Substitutions in a nanobody against a bacterial KTSC domain-containing protein

The target is a KTSC domain-containing protein from bacteria: MEKYLNKSGNSGVEAYDIGLDYIKVKFKTSSLIYVYTYKIPGVREVNLMKGLAQQGLGLSTYISQHIKTNFERTE

The starting nanobody, numbered sequentially along its chain, is: EVQLVESGGGLVQPGGSLRLSCAASGRTSNAIQMGWYRQAPGKGRELVAGIVPRTGTTGYADSVKGRFTISRDNAKNTLYLQMNSLRPEDTAVYYCAFLILTSDGGSPSAYYYWGQGTLVTVSS

This is the structural model for those sequences.
Amino acid sequence: MEKYLNKSGNSGVEAYDIGLDYIKVKFKTSSLIYVYTYKIPGVREVNLMKGLAQQGLGLSTYISQHIKTNFERTE
Amino acid sequence: EVQLVESGGGLVQPGGSLRLSCAASGRTSNAIQMGWYRQAPGKGRELVAGIVPRTGTTGYADSVKGRFTISRDNAKNTLYLQMNSLRPEDTAVYYCAFLILTSDGGSPSAYYYWGQGTLVTVSS
Repeated sequence: MEKYLNKSGNSGVEAYDIGLDYIKVKFKTSSLIYVYTYKIPGVREVNLMKGLAQQGLGLSTYISQHIKTNFERTE
Repeated sequence: EVQLVESGGGLVQPGGSLRLSCAASGRTSNAIQMGWYRQAPGKGRELVAGIVPRTGTTGYADSVKGRFTISRDNAKNTLYLQMNSLRPEDTAVYYCAFLILTSDGGSPSAYYYWGQGTLVTVSS
């Protein structure tokens, strides 16, 4: 997984992994990896999450405000 | 603005090979993902192959695994699709697509830029 830059200094996101139809997110407080796919939550949401992850800013806020628990699975 | 122009399509016999090129211009250095899609007559557009530029991760549709290879040349800003062992069912218009994050109106969004397409016909 790639380390999240955490430009705000306050994000709960530790790392992420971008695939062709998914993004995986590791949070600092959990041993689980959360998998967001084009199926759940959807193409628009996942594509934006990919961009925010690469920027290192806004990913945690976007998840908490718009995605919440809408992930396909954990690993 | 981003512009994508595909080339390299044509008529080829089954078992043959073609190499598609996608010349990109404009601001593409921050592309999240790049790929090739295809659309056969009467069917929907499907992903054929993709690459994540940041990590080099690639992926392929099951129908093309082992026969097609996606690659890129950063110096030429060009995406390639090497197609080997072509079959009649590979006949389609092939499109290059780049996923790019934008910040229009202060809110970030990500969407695909598409080329015009290049026709590949596989026929005996």

All structures and outcomes here are computed predictions, and none has been tested by experiment.

The starting design is the initial template, and the first mutant is I32T. In CDR1 of the binder, I32 rests against K50 and G51 on a target helix. Modelled in complex, the mutant appears to be a weaker binder. Threonine keeps the K50 contact and hydrogen bonds to target Q54, but leaves G51. The polar bond probably does not repay the lost nonpolar cover.

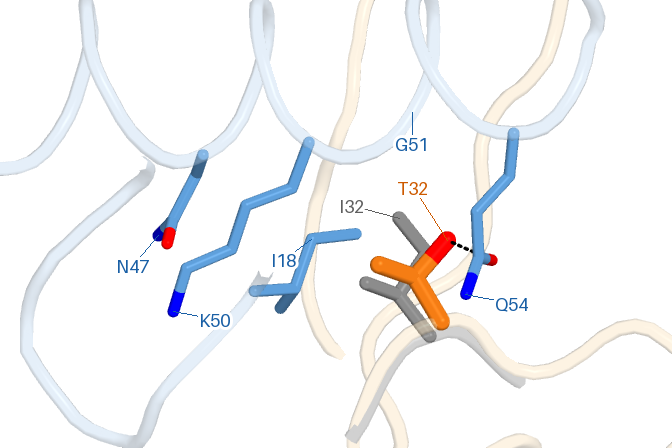
I32T near target K50, G51 and Q54, with the old side chain gray, the new one orange and target residues blue. Dashes in these pictures mark polar contacts in a single prediction; the text follows the consensus of the predictions, so the two can differ.

I32V shortens the same side chain, which lies over target K50 and G51, by one carbon. Relative to the template, it weakens the predicted association. Valine still reaches both residues, so the contacts alone do not explain the loss; it may fill the space less snugly.

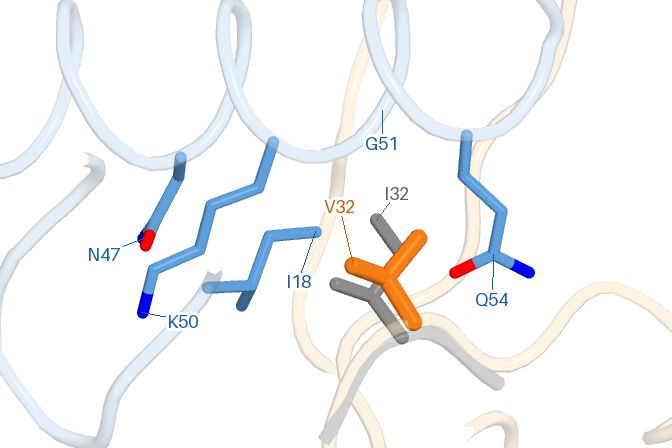
I32V beside target K50 and G51.

L99T changes a CDR3 leucine that leans on N47 of the target helix. This mutant is predicted to bind far worse. No reliable bound arrangement emerges, so there are no new contacts to read. In this template, the leucine's bulk may help seat the loop.

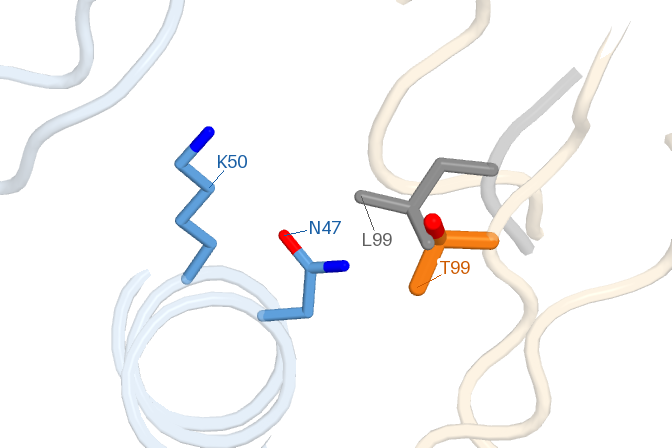
L99T with target N47 and K50.

L99F puts an aromatic ring in place of that leucine next to target N47. If it were made, binding would probably be severely compromised. The model again cannot place the binder with confidence. Being hydrophobic is evidently not enough, and the rigid ring may be the wrong shape.

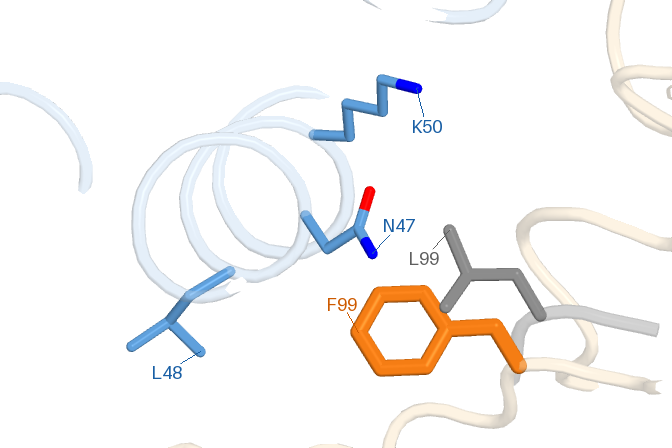
L99F with target N47, L48 and K50.

Q33R alters a CDR1 glutamine that touches target L20 and hydrogen bonds to both its backbone and target K50. The modelled mutant looks like a much weaker binder, with no dependable position on the target. Arginine is longer, cannot accept a hydrogen bond through its side chain, and would bring positive charge close to the lysine.

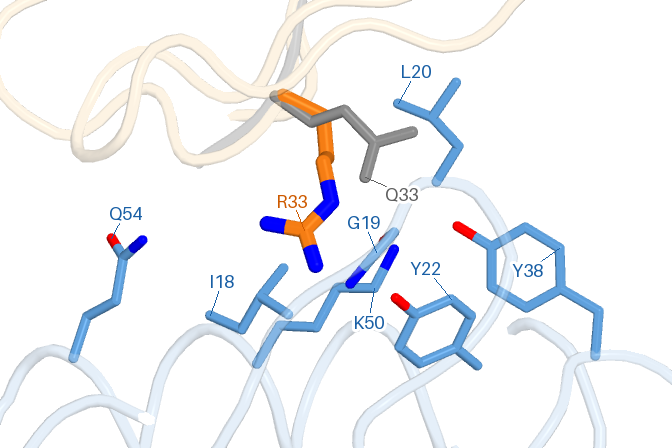
Q33R, laid onto the earlier design's pose, near target L20 and K50.

T55I replaces a CDR2 threonine that only grazes target E2. The substitution weakens the computed association. Isoleucine now lies against E2, and the binder's I32 backbone gains a hydrogen bond to target Q54. However, binder R54 loses its salt bridge to E2, and binder Q33 its bond to the target's L20 backbone. A greasy group beside the glutamate seems to disturb better polar pairings.

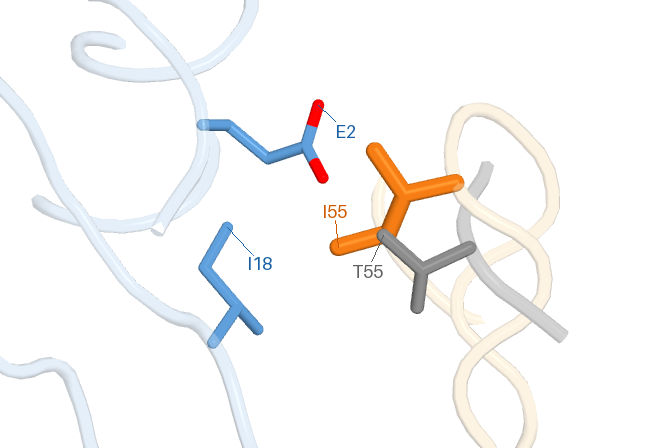
T57K is not shown here.

Hmm.

T57K changes a CDR2 residue with no lasting contact to the target. This mutant is predicted to bind better. The lysine forms a salt bridge with D17 and a hydrogen bond to Y22, both on target strands. Some packing is lost, of binder Q33 on target L20 and binder R54 on target E2 and Q54, but the long, charged side chain likely compensates by reaching new partners. T57K is carried into the template.

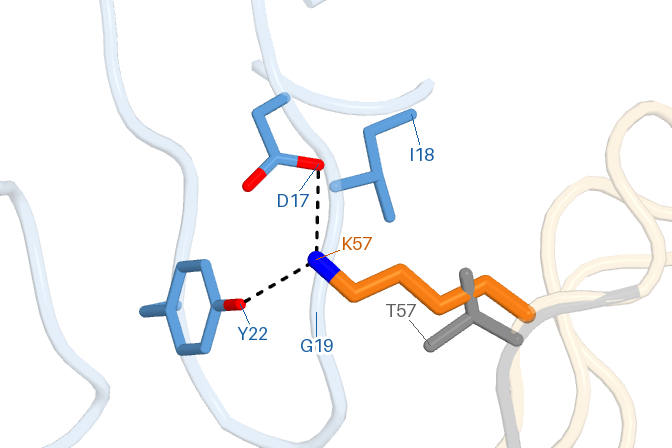
T57K with target D17, I18 and Y22.

L99T is now made on the template carrying K57, again replacing the leucine against target N47. Here binding would probably be about unchanged. Threonine keeps the N47 contact, while binder Y112 settles on target V43 and hydrogen bonds to N47. These contacts, or the anchoring by K57, may explain why a previously costly substitution is tolerated. The template keeps L99.

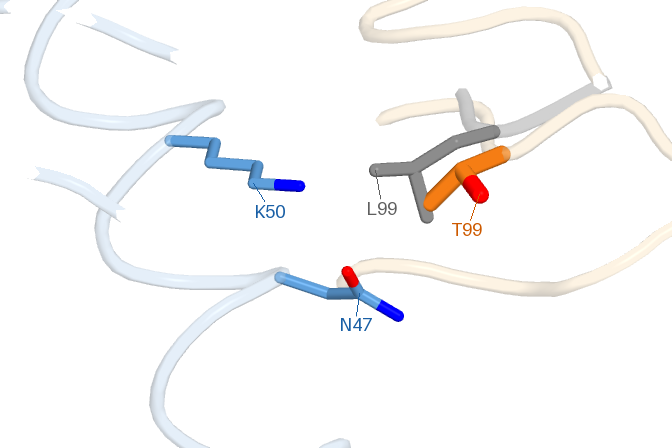
L99T with target N47 and K50.

G50D adds an acidic side chain in CDR2, where glycine only brushes L20 in a target loop. The modelled mutant appears to be a far weaker binder. Aspartate does press against L20, but forms no hydrogen bond there. Burying a charge beside a leucine without a partner is probably expensive.

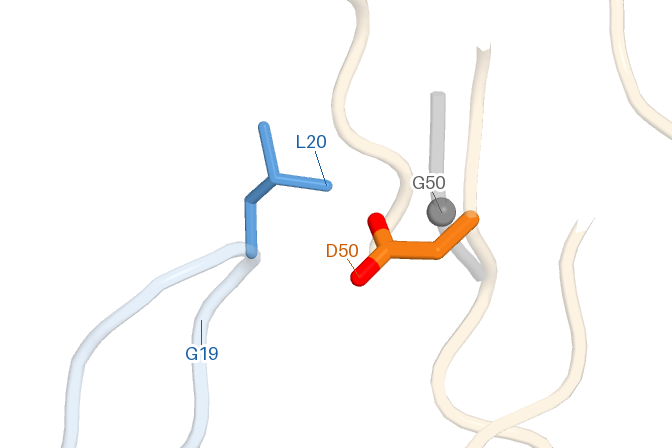
G50D next to target G19 and L20.

L99D puts a charge where the binder's leucine meets target N47. It greatly weakens the predicted association, and no convincing complex forms. Since this template tolerates threonine, which is similarly small, the likelier problem is the cost of removing water from a carboxylate.

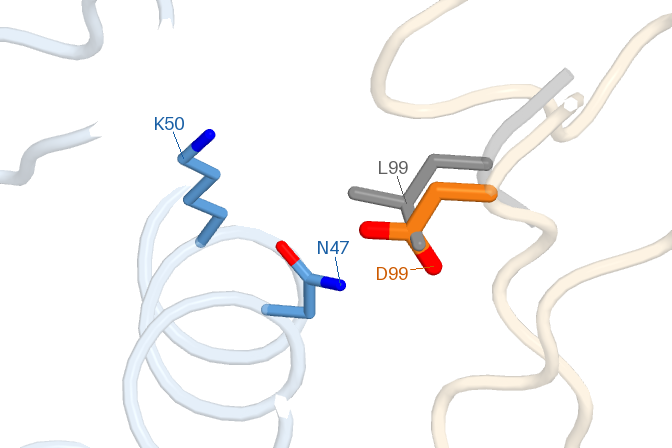
L99D with target N47 and K50.

Q33W replaces the glutamine that hydrogen bonds to target K50 and the L20 backbone. The mutant is expected to bind far worse. Tryptophan lies against L20 but makes neither bond, suggesting that extra surface cannot stand in for a well-placed amide.

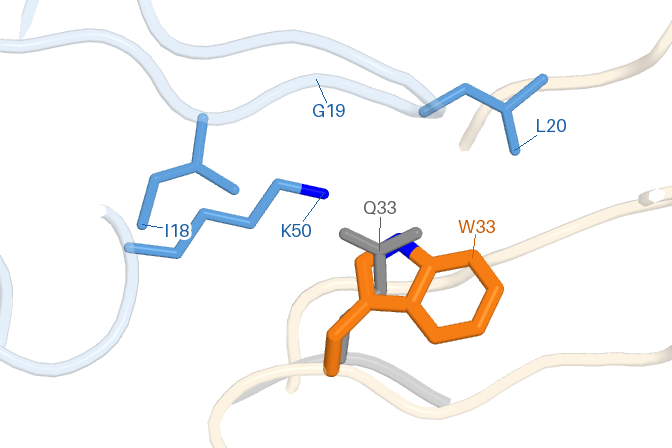
Q33W near target L20 and K50.

R54K swaps a CDR2 arginine that has a salt bridge to target E2 and a hydrogen bond to target Y16. If it were made, binding would probably improve. The lysine gives up both interactions and only skims target Y16 and Q54. Elsewhere, binder I32 gains packing and a backbone hydrogen bond with Q54, and binder Q33 moves its backbone bond from target L20 to G19. The benefit seems indirect, with the slimmer side chain perhaps letting CDR1 settle closer. R54K joins the template.

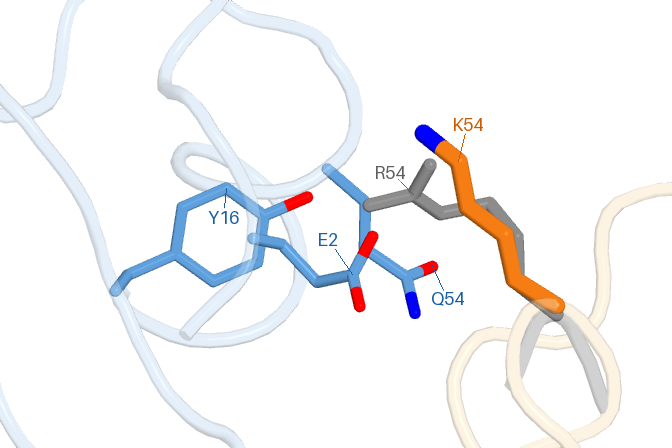
R54K with target E2, Y16 and Q54.

G50N returns to the binder glycine at the edge of target L20. In the model, this mutant appears to be a stronger binder. Asparagine packs against L20 and hydrogen bonds to its backbone. Binder Q33 gains packing with target I18 and K50, and binder K57 bonds to the I18 backbone, although framework L47 loses touch with target Y38. Asparagine is about the size of aspartate but is neutral and can donate a hydrogen bond, which likely suits this loop. G50N is kept in the template.

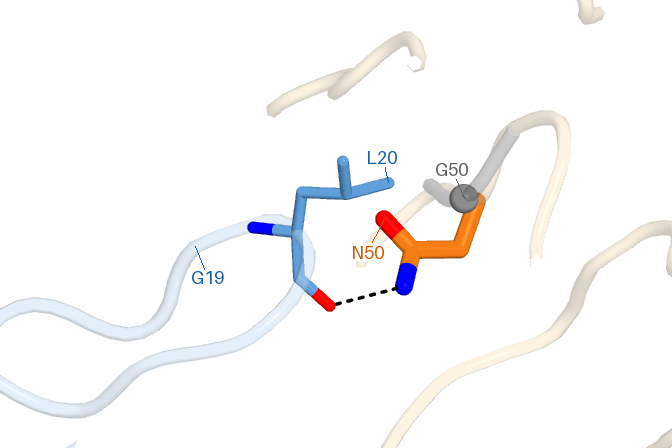
G50N next to target G19 and L20.

Q33W is repeated on this template, where the glutamine sits against target I18 and K50 and hydrogen bonds to K50 and the G19 backbone. It sharply weakens the computed association, leaving no trustworthy binding arrangement. The large ring probably can neither fit this space nor reproduce those bonds.

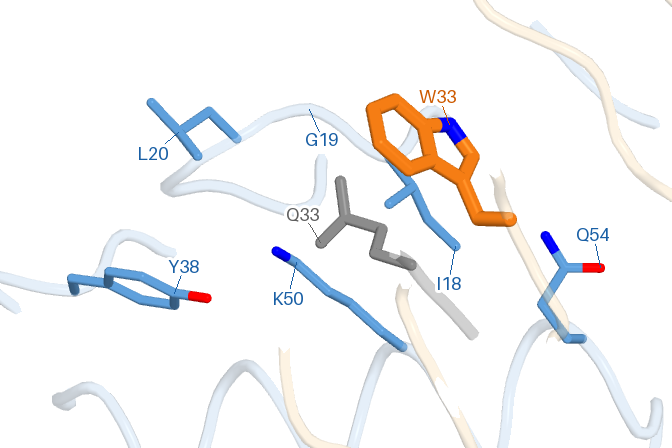
Q33W among target I18, G19, L20 and K50.

G59Y enlarges another CDR2 glycine that scarcely reaches target L20. The mutant is predicted to bind worse. Tyrosine covers target G19 and L20, and binder K54 and P108 gain contacts with target Q54 and L48, respectively. Yet hydrogen bonds from binder N50 and K57 to the target backbone disappear, as does the bond from the binder's I32 backbone to Q54. The added bulk seems to nudge the binder out of register.

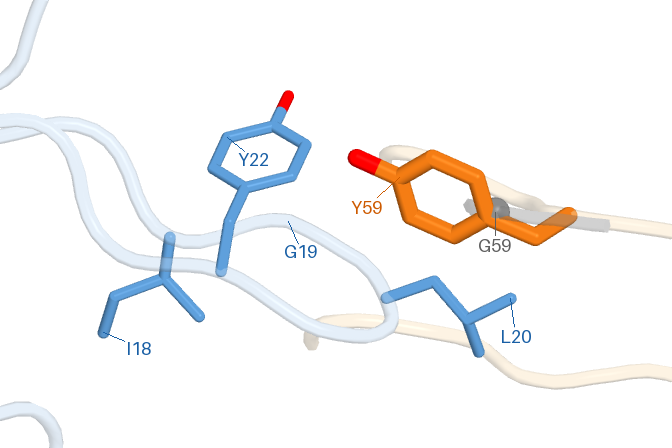
G59Y near target G19 and L20.

G59V tries a smaller, branched side chain at the same glycine near target L20. Binding would probably be badly compromised, and the model finds no firm placement. Size alone cannot explain valine faring worse than tyrosine; branching close to the backbone may be especially hard to accommodate.

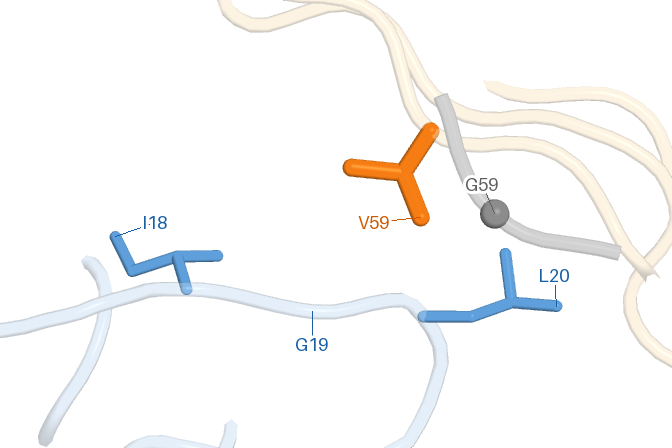
G59V near target I18, G19 and L20.

I32Q replaces the isoleucine that now contacts target K50, G51 and Q54 and bonds to Q54 through its backbone. The modelled mutant looks like a weaker binder. Glutamine keeps the backbone bond and adds a side-chain bond to Q54, but packs only against G51, and binder Q33 loses contact with target I18. As with threonine, a new hydrogen bond apparently does not make up for poorer packing.

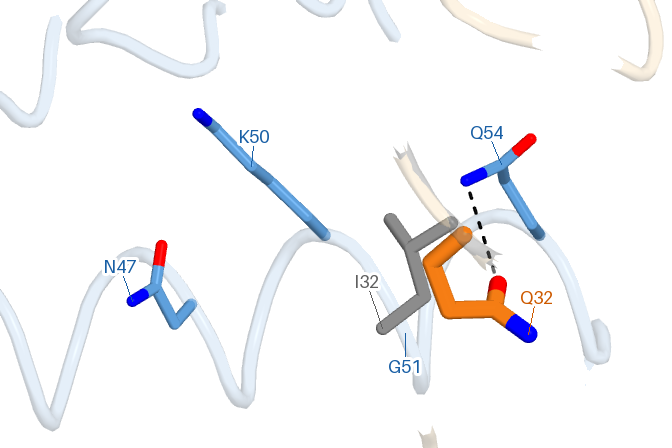
I32Q beside target K50, G51 and Q54.

I32H places an imidazole ring where isoleucine covers target K50, G51 and Q54. This weakens the predicted association drastically, and no credible complex results. A flat, polar ring is probably a poor match for this patch of helix.

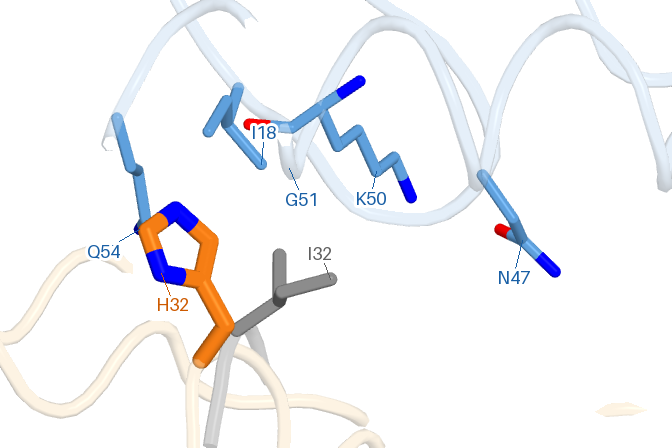
I32H, laid onto the earlier design's pose, beside target K50, G51 and Q54.

N50I exchanges the binder asparagine that touches target L20 and bonds to its backbone. The mutant is expected to bind worse. Isoleucine contacts target G19 and L20 but cannot make that hydrogen bond. Binder Q33 also loses its bond to G19 and its packing with target I18 and K50, which suggests that N50 helps organize its neighbor.

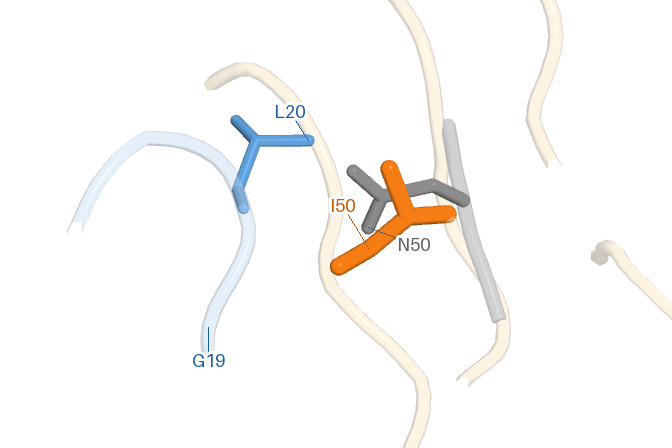
N50I next to target G19 and L20.

The best design is the template carrying G50N/R54K/T57K, which is predicted to bind far better than the start, with a confidently modelled interface: EVQLVESGGGLVQPGGSLRLSCAASGRTSNAIQMGWYRQAPGKGRELVANIVPKTGKTGYADSVKGRFTISRDNAKNTLYLQMNSLRPEDTAVYYCAFLILTSDGGSPSAYYYWGQGTLVTVSS

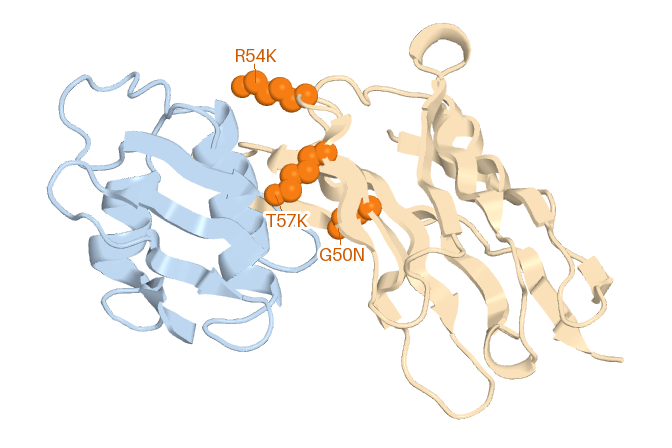
The whole final complex, with the target pale blue, the binder pale orange and the side chains that differ from the start as orange spheres.

The predictions favor a binder that meets the target's strands and loop around D17 to Y22 with well-placed polar groups. Binder K57 supplies a long, positive side chain for target D17 and Y22. Neutral amides at binder positions 33 and 50 bond to the backbone of target G19 and L20, and Q33 also reaches target K50. Binder V52 and L47 add nonpolar contact with target I18 and L20, respectively. Lysine is preferred to arginine at binder position 54, even at the price of a salt bridge.

Against the target helix, the predictions favor aliphatic packing: isoleucine at binder position 32 over target K50, G51 and Q54, and leucine at 99 against target N47, with threonine tolerated there once K57 is present. Binder L101, P108 and A110 also contact the helix but were not varied. The models disfavor acids at binder positions 50 and 99, arginine or tryptophan at 33, rings at 32 and 99, isoleucine at 50 and 55, and tyrosine or valine in place of G59. Added contact tends to fare poorly when it costs the hydrogen bonds to the target backbone.